The target is a polymer-forming cytoskeletal protein from Chloroflexota.

Target sequence: MFTSRKPDPWQRAATAQTVLAAQSSFNGTLRVEGSVRIEGACAGAVHATATIFVGSQAQVTATLQAQQVLIAGTVRANVQAQVVGLLSGAQVFGNITTREFSSEEDSSFQGELLLLE

Starting nanobody, numbered sequentially along the chain: EVQLVESGGGVVQPGGSLRLSCAASGFTIRIRDMYWYRQAAGIERELIAAINPVGDTGYVDSVKGRFTISRDNSENTMYLQMNSLRAEDTGLYYCARARGFPLDFGRPSESDLSWGQGTLVTVSS

The predicted pose of the binder on its target:
């Protein structure tokens, strides 16, 4: 028996209109007005005007450029943003260029960090 | 090492205001989904407000328009501004941090949250 449920008000907190799903693979240049969530494999380049979210299972070899990049998965490429955050479990192999850098204890970063003024 | 410390609770008259604080250590509030819950005597905790890393906020209908969630990233502190307080707002107020990836859809599972100790708000005349 199916029952109709009212939407949870917290579901409207989602901000990304573009999602590369966990079972997907993309290779190319992706340009997004807004935010993108990467849950699968992504190569090439990703340019977003707001936020790139790299999910815990994501395997990213694309260069990333946005206002904010939040990483819980694996990135093997350079990252450029005004804000870069590495959540627990994140692994970054590449250079990070950013104005503000935050990392949590169980993240790893191998490369050069360039802090912009 | 993760700690959440609520403060700012107290006794206030109906129609009054309070500002709660949640000081965080061991993690970065800026990059986590953060929540306020409350618990009145004899009932389960109720999710009342949320804020995510991009600044989107959500509120339960009973507090919308009266409560405002915010954060100060330089102080690693989250706030709940409570205006037009009513007797039914009395309860123990908790801040909570999501352990999962930011911007998860829907209501968080309470087992996936890290909790503070709570601060008591009493609205009585």
């Amino acid at each position: 028996m199916f029952t109709s449920r009212k939407p949870d008000p917290w579901q409207r907190a989602a901000t990304a209109q573009t999602v590369l799903a966990a079972q997907s693979s993309f290779n190319g240049t992706l340009r997004v007005e807004g935010s993108v969530r990467i849950e699968g494999a992504c190569a090439g380049a990703v340019h977003a005007t707001a936020t790139i979210f790299v999910g815990s299972q994501a395997q990213v070899t694309a260069t990333l450029q946005a206002q904010q990049v939040l990483i819980a998965g694996t990135v093997r490429a350079n990252v450029q943003a005004q804000v870069v955050g590495l959540l627990s479990g994140a692994q970054v192999f590449g250079n990070i260029t950013t104005r503000e850098f935050s990392s949590e204890e169980d993240s790893s970063f191998q490369g050069e960090l360039l802090l912009l003024e | 090492e993760v700690q959440l410390v609520e403060s700012g609770g107290g006794v206030v008259q109906p129609g009054g205001s309070l500002r709660l604080s949640c000081a965080a250590s061991g993690f970065t509030i800026r990059i986590r989904d953060m929540y306020w819950y409350r618990q009145a005597a004899g009932i389960e905790r109720e999710l009342i407000a949320a804020i995510n890393p991009v600044g989107d906020t959500g509120y339960v209908d009973s507090v919308k328009g009266r409560f405002t969630i915010s954060r100060d990233n330089s102080e690693n502190t989250m706030y709940l501004q409570m205006n037009s307080l009513r007797a039914e707002d009395t309860g123990l107020y908790y801040c909570a941090r999501a352990r999962g990836f930011p911007l998860d859809f829907g209501r968080p599972s309470e087992s996936d949250l890290s909790w503070g100790q709570g601060t008591l708000v009493t609205v009585s005349s």

All structures and binding outcomes here are computed, not measured.

The first candidate carries R107→K in the binder's CDR3, where arginine forms a salt bridge with target D8 and rests against target W10. Predicted binding is essentially unchanged, so the starting design remains the parent, the best design so far. Lysine keeps the W10 contact but loses the salt bridge, and binder R30 loses its hydrogen bond to target Q68. Neither link seems decisive here.

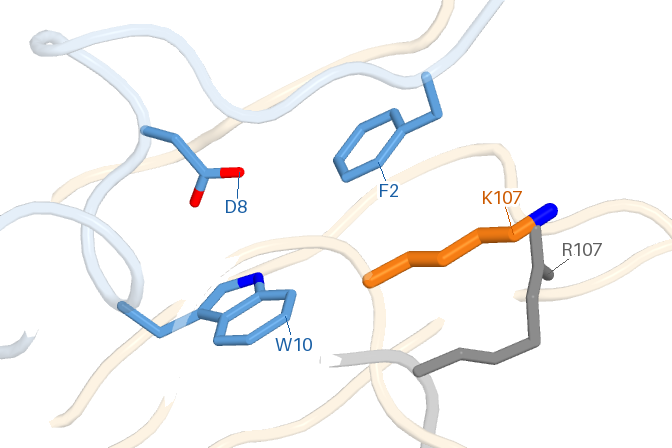
R107→K near target D8 and W10, with the old side chain gray, the new one orange and target residues blue. In every panel, a dashed line is a polar contact in that particular model; only those that persist from model to model count as bonds in the text.

Next come two CDR3 mutations, L103→V and G106→L. L103 lies against target F53 and hydrogen-bonds through its backbone to target R37, while G106 only grazes target W10. The pair is predicted to destabilize the complex and is dropped. No reliable bound structure emerges, so contacts cannot show which mutation is responsible.

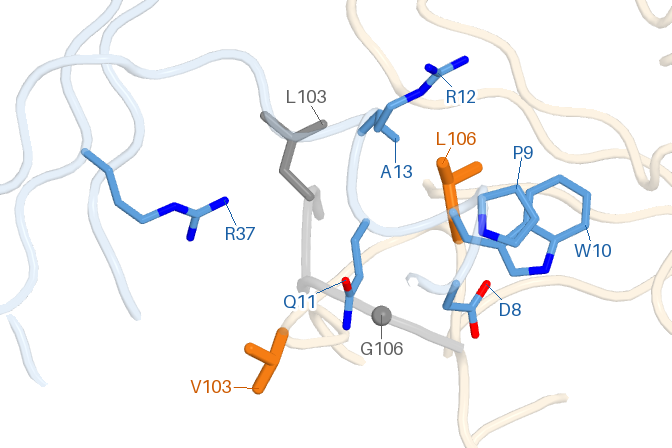
L103→V and G106→L overlaid on the parent's pose, near target W10, R12 and R37.

Another candidate combines V54→E in CDR2 with P102→V in CDR3. V54 brushes target T51 and Q68, while P102 contacts target L87 and makes a backbone hydrogen bond to target R37. This is a better predicted binder and becomes the parent. E54 sits against target T51 and hydrogen-bonds to it and to target S35. V102 keeps only a faint contact with R37, and binder F101 loses touch with target G55. A carboxylate suits the two hydroxyl groups, making glutamate the likelier contributor, though this pair cannot separate the effects.

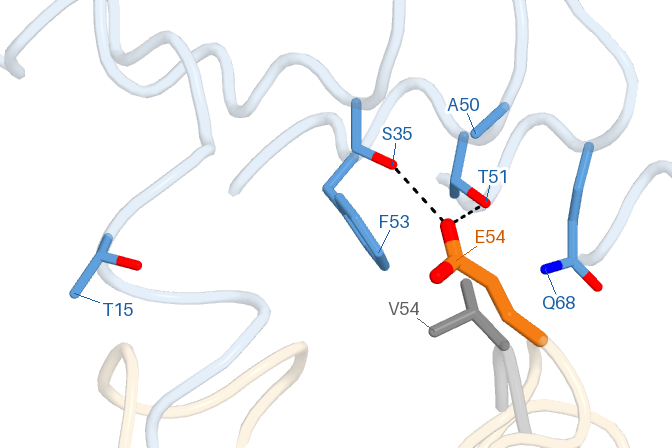
V54→E among target S35, T51 and Q68.

On this parent, R32→H in CDR1 is paired with G106→L. R32 leans on target L87 and forms a salt bridge with target E104, and G106 now shares a backbone-to-backbone hydrogen bond with target W10. The result is a far poorer predicted binder, with no dependable pose. Histidine is shorter than arginine and mostly neutral, so a lost charge pair is plausible, but either mutation could contribute.

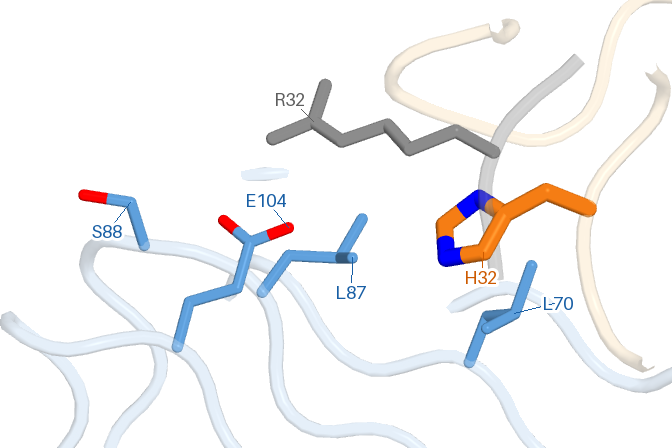
R32→H beside target L87 and E104.

R32→H is then combined with V102→P, replacing the arginine that meets target L87 and E104 and the valine that skims target R37. Together they are predicted to destabilize the complex. H32 hydrogen-bonds to E104 but gives up the salt bridge and the L87 contact. Nearby, binder T28 loses its hydrogen bond to E104, I31 its contact with E104, and R30 its bond to target Q68. CDR3 actually gains contacts: P102 bonds through its backbone to R37 and touches target F53 and L87, F101 regains target G55, and binder D104 forms a salt bridge with R37. The CDR1 losses apparently outweigh these gains.

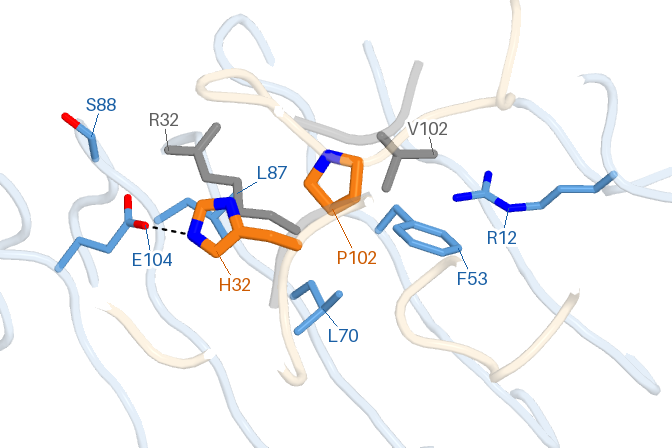
R32→H and V102→P with target F53, L87 and E104.

The single mutation E54→I replaces the glutamate that hydrogen-bonds to target S35 and T51. It is predicted to destabilize the complex greatly. Isoleucine manages only a glancing contact with target Q68. Its hydrocarbon side chain cannot accept hydrogen bonds, which suggests that this polar patch needs a polar partner and supports a role for E54 in the earlier gain.

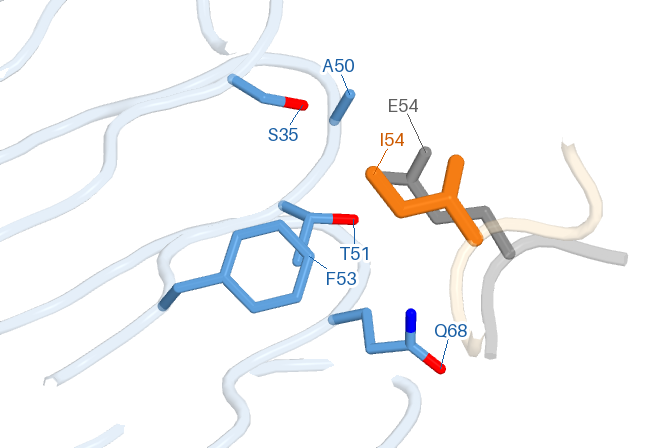
E54→I near target S35, T51 and Q68.

The next candidate carries R32→Y and P108→V. R32 engages target L87 and E104, whereas P108 in CDR3 has no lasting contact with the target. This is a much poorer predicted binder, and it cannot be placed on the target with confidence. Suspicion falls on the uncharged tyrosine, although removing a proline could also loosen CDR3.

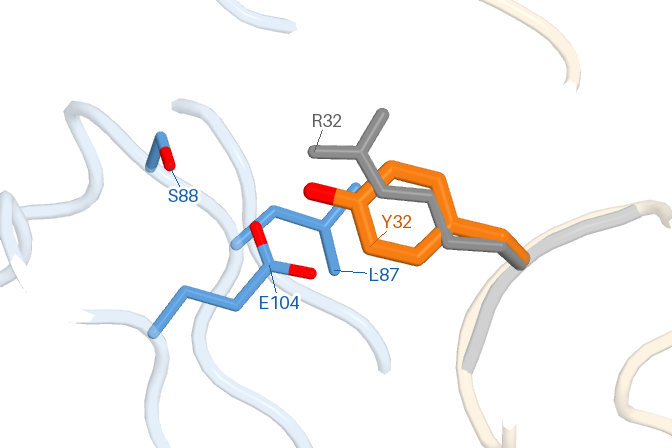
R32→Y overlaid on the parent's pose, beside target L87, S88 and E104.

T28→V in CDR1 comes together with V102→I. T28 rests on target E104 and bonds to it through the backbone, while V102 lightly touches target R37. The mutations are predicted to stabilize the complex, and both pass into the new parent. V28 keeps the same contacts, as fits a similarly shaped residue and a bond that needs no side-chain hydroxyl. I102 finds no consistent partner, and binder G106 loses its backbone bond to target W10. The contacts do not explain the gain, and neither mutation can be credited alone.

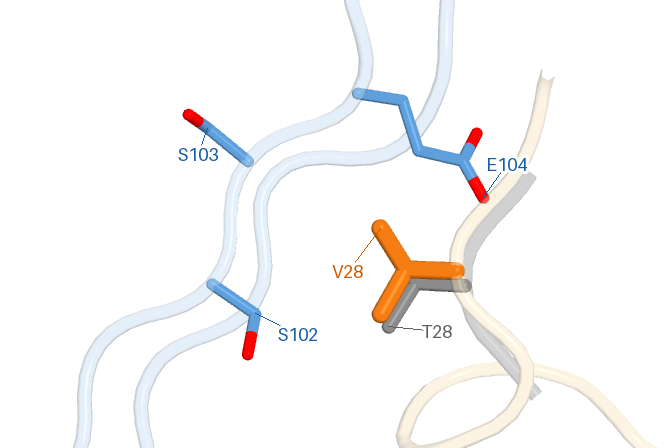
T28→V alongside target S102, S103 and E104.

I31→L alters a CDR1 side chain nestled among target L70, G85, L87 and E104. The candidate is neither a better nor a poorer predicted binder, so I31 stays. Leucine retains G85 and L87 and trades the other contacts for target S102. This largely nonpolar surface seems to accept either branching pattern.

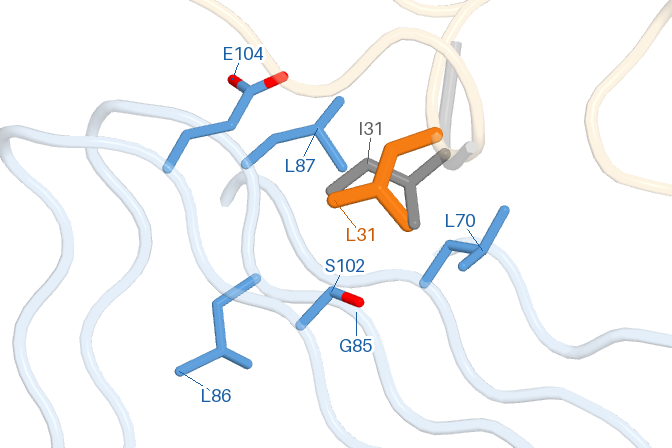
I31→L among target L70, G85, L87, S102 and E104.

R32→Y now appears alone, removing the arginine that lies on target L87 and pairs with target E104. The complex is predicted to be strongly destabilized, and no trustworthy pose is found. This time the effect belongs to position 32. A rigid, neutral ring probably cannot substitute for a long, flexible side chain that brings positive charge to E104.

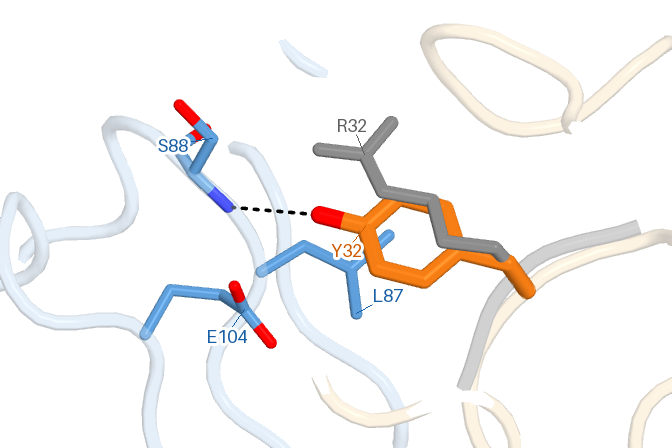
R32→Y with target L87, S88 and E104.

Two CDR2 mutations follow, E54→I and G58→Y. In the current parent, E54 touches and hydrogen-bonds to target T51, and G58 just reaches target W10. The candidate is a poorer predicted binder. Y58 settles against W10, but I54 makes only marginal contact with target T51 and Q68. The added aromatic contact seems insufficient to repay the lost hydrogen bond.

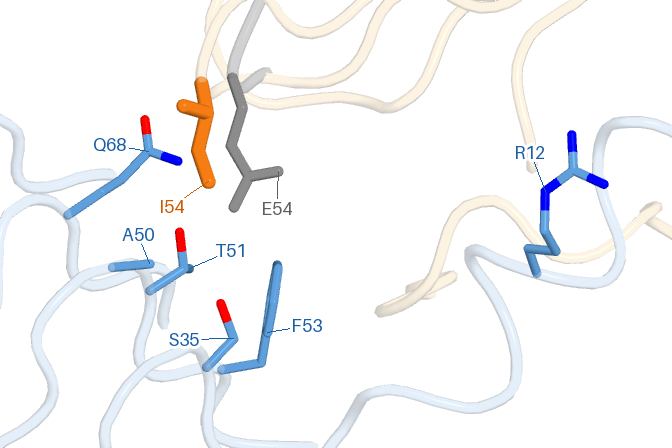
E54→I with target R12, S35, T51 and Q68.

P53→W and F101→M change CDR2 and CDR3 together. P53 contacts target L70, and F101 spreads across target F53, L70, A72 and L87. This combination is predicted to destabilize the complex. W53 reaches target T51 and Q68 as well as L70, but M101 keeps only F53 and L87. Binder R30 also loses its bond to Q68, and binder R32 its contact with L87. Methionine may cover the hydrophobic patch less well than a flat ring, or the bulky tryptophan may shift CDR1.

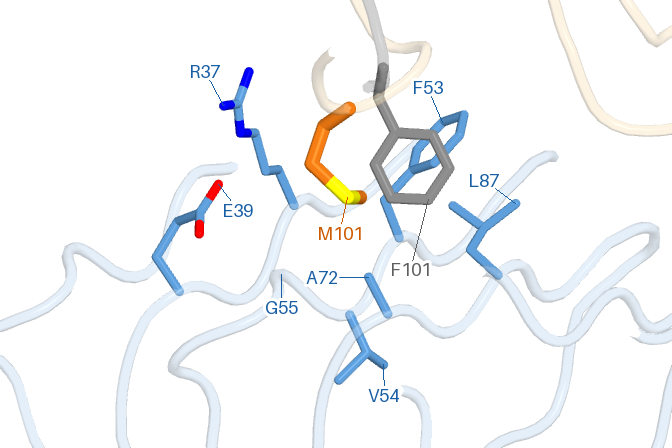
F101→M near target F53, G55, A72 and L87.

In the next pairing, V28→T accompanies R32→Y. Both old residues engage target E104, V28 by close contact and a backbone bond, and R32 by a salt bridge while also touching target L87. A far poorer predicted binder results, without a credible bound arrangement. Threonine was compatible with the earlier poses and tyrosine alone was very costly, so R32→Y is the likely cause.

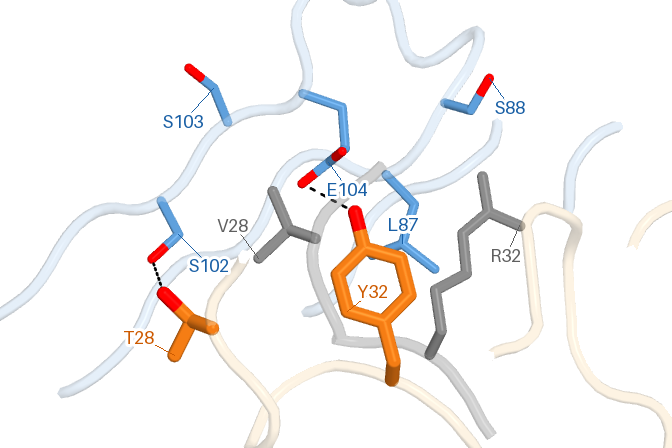
V28→T and R32→Y around target L87, S102 and E104.

G106→L is tested by itself, at a glycine that now only skirts target W10 and Q11. It is predicted to stabilize the complex, and this candidate becomes the parent. Leucine lies against W10, probably burying part of the indole ring that glycine leaves exposed. The same mutation appeared in two poorer predicted binders, so their other mutations or their different parents may have masked its value. A loss for a pair need not rule out both members.

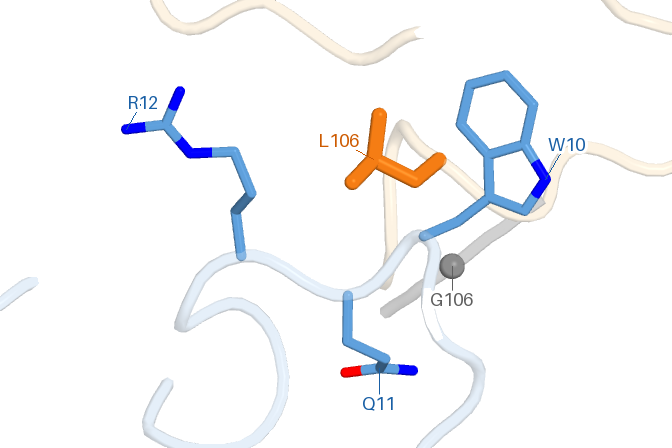
G106→L beside target W10, Q11 and R12.

L103→H replaces a leucine that, in this parent, has only slight contact with target A14, Q17 and R37. Predicted stability stays about level, and the parent is kept. Histidine likewise just brushes Q17 and R37, suggesting that this side chain now sits at the margin of the interface.

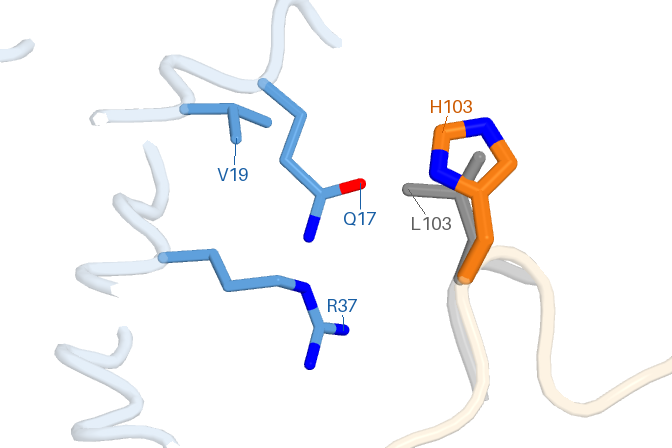
L103→H near target Q17, V19 and R37.

The best design overall carries T28→V, V54→E, P102→I and G106→L. It is a far better predicted binder than the start, and its interface is modelled with confidence.

Final sequence: EVQLVESGGGVVQPGGSLRLSCAASGFVIRIRDMYWYRQAAGIERELIAAINPEGDTGYVDSVKGRFTISRDNSENTMYLQMNSLRAEDTGLYYCARARGFILDFLRPSESDLSWGQGTLVTVSS

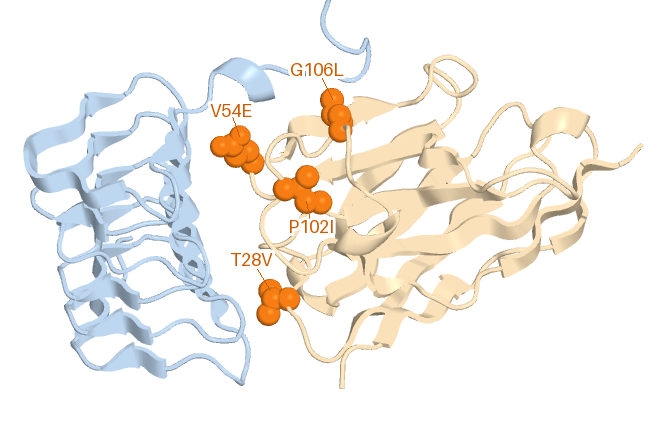
The whole final complex, with the target pale blue, the binder pale orange and side chains that differ from the start as orange spheres.

Against this target, the predictions favor a hydrophobic center flanked by well-matched polar groups. In the center, the binder's aromatic F101 covers target F53, G55, L70, A72 and L87. Binder P53 adds a contact with L70, and either isoleucine or leucine at binder position 31 covers target G85 and L87. Leucine at binder position 106 supplies a further nonpolar contact with target W10.

The clearest polar preferences are arginine at binder position 32, paired with target E104, and glutamate at 54, hydrogen-bonded to target T51. In the final model, binder R30 also links to target Q68 and E100, and binder D56 to target R12, though neither was mutated. Binder V28 and I102, favored as a pair, make backbone hydrogen bonds to target E104 and R37 respectively. Histidine at binder position 103 and lysine at 107 appear tolerated.

The predictions argue against tyrosine, and probably histidine, at 32, against isoleucine at 54, and against combining tryptophan at 53 with methionine at 101. Valine at 103 remains suspect, though it was never tested alone. Extra contacts elsewhere do not make up for losing R32 or E54 in any candidate tried.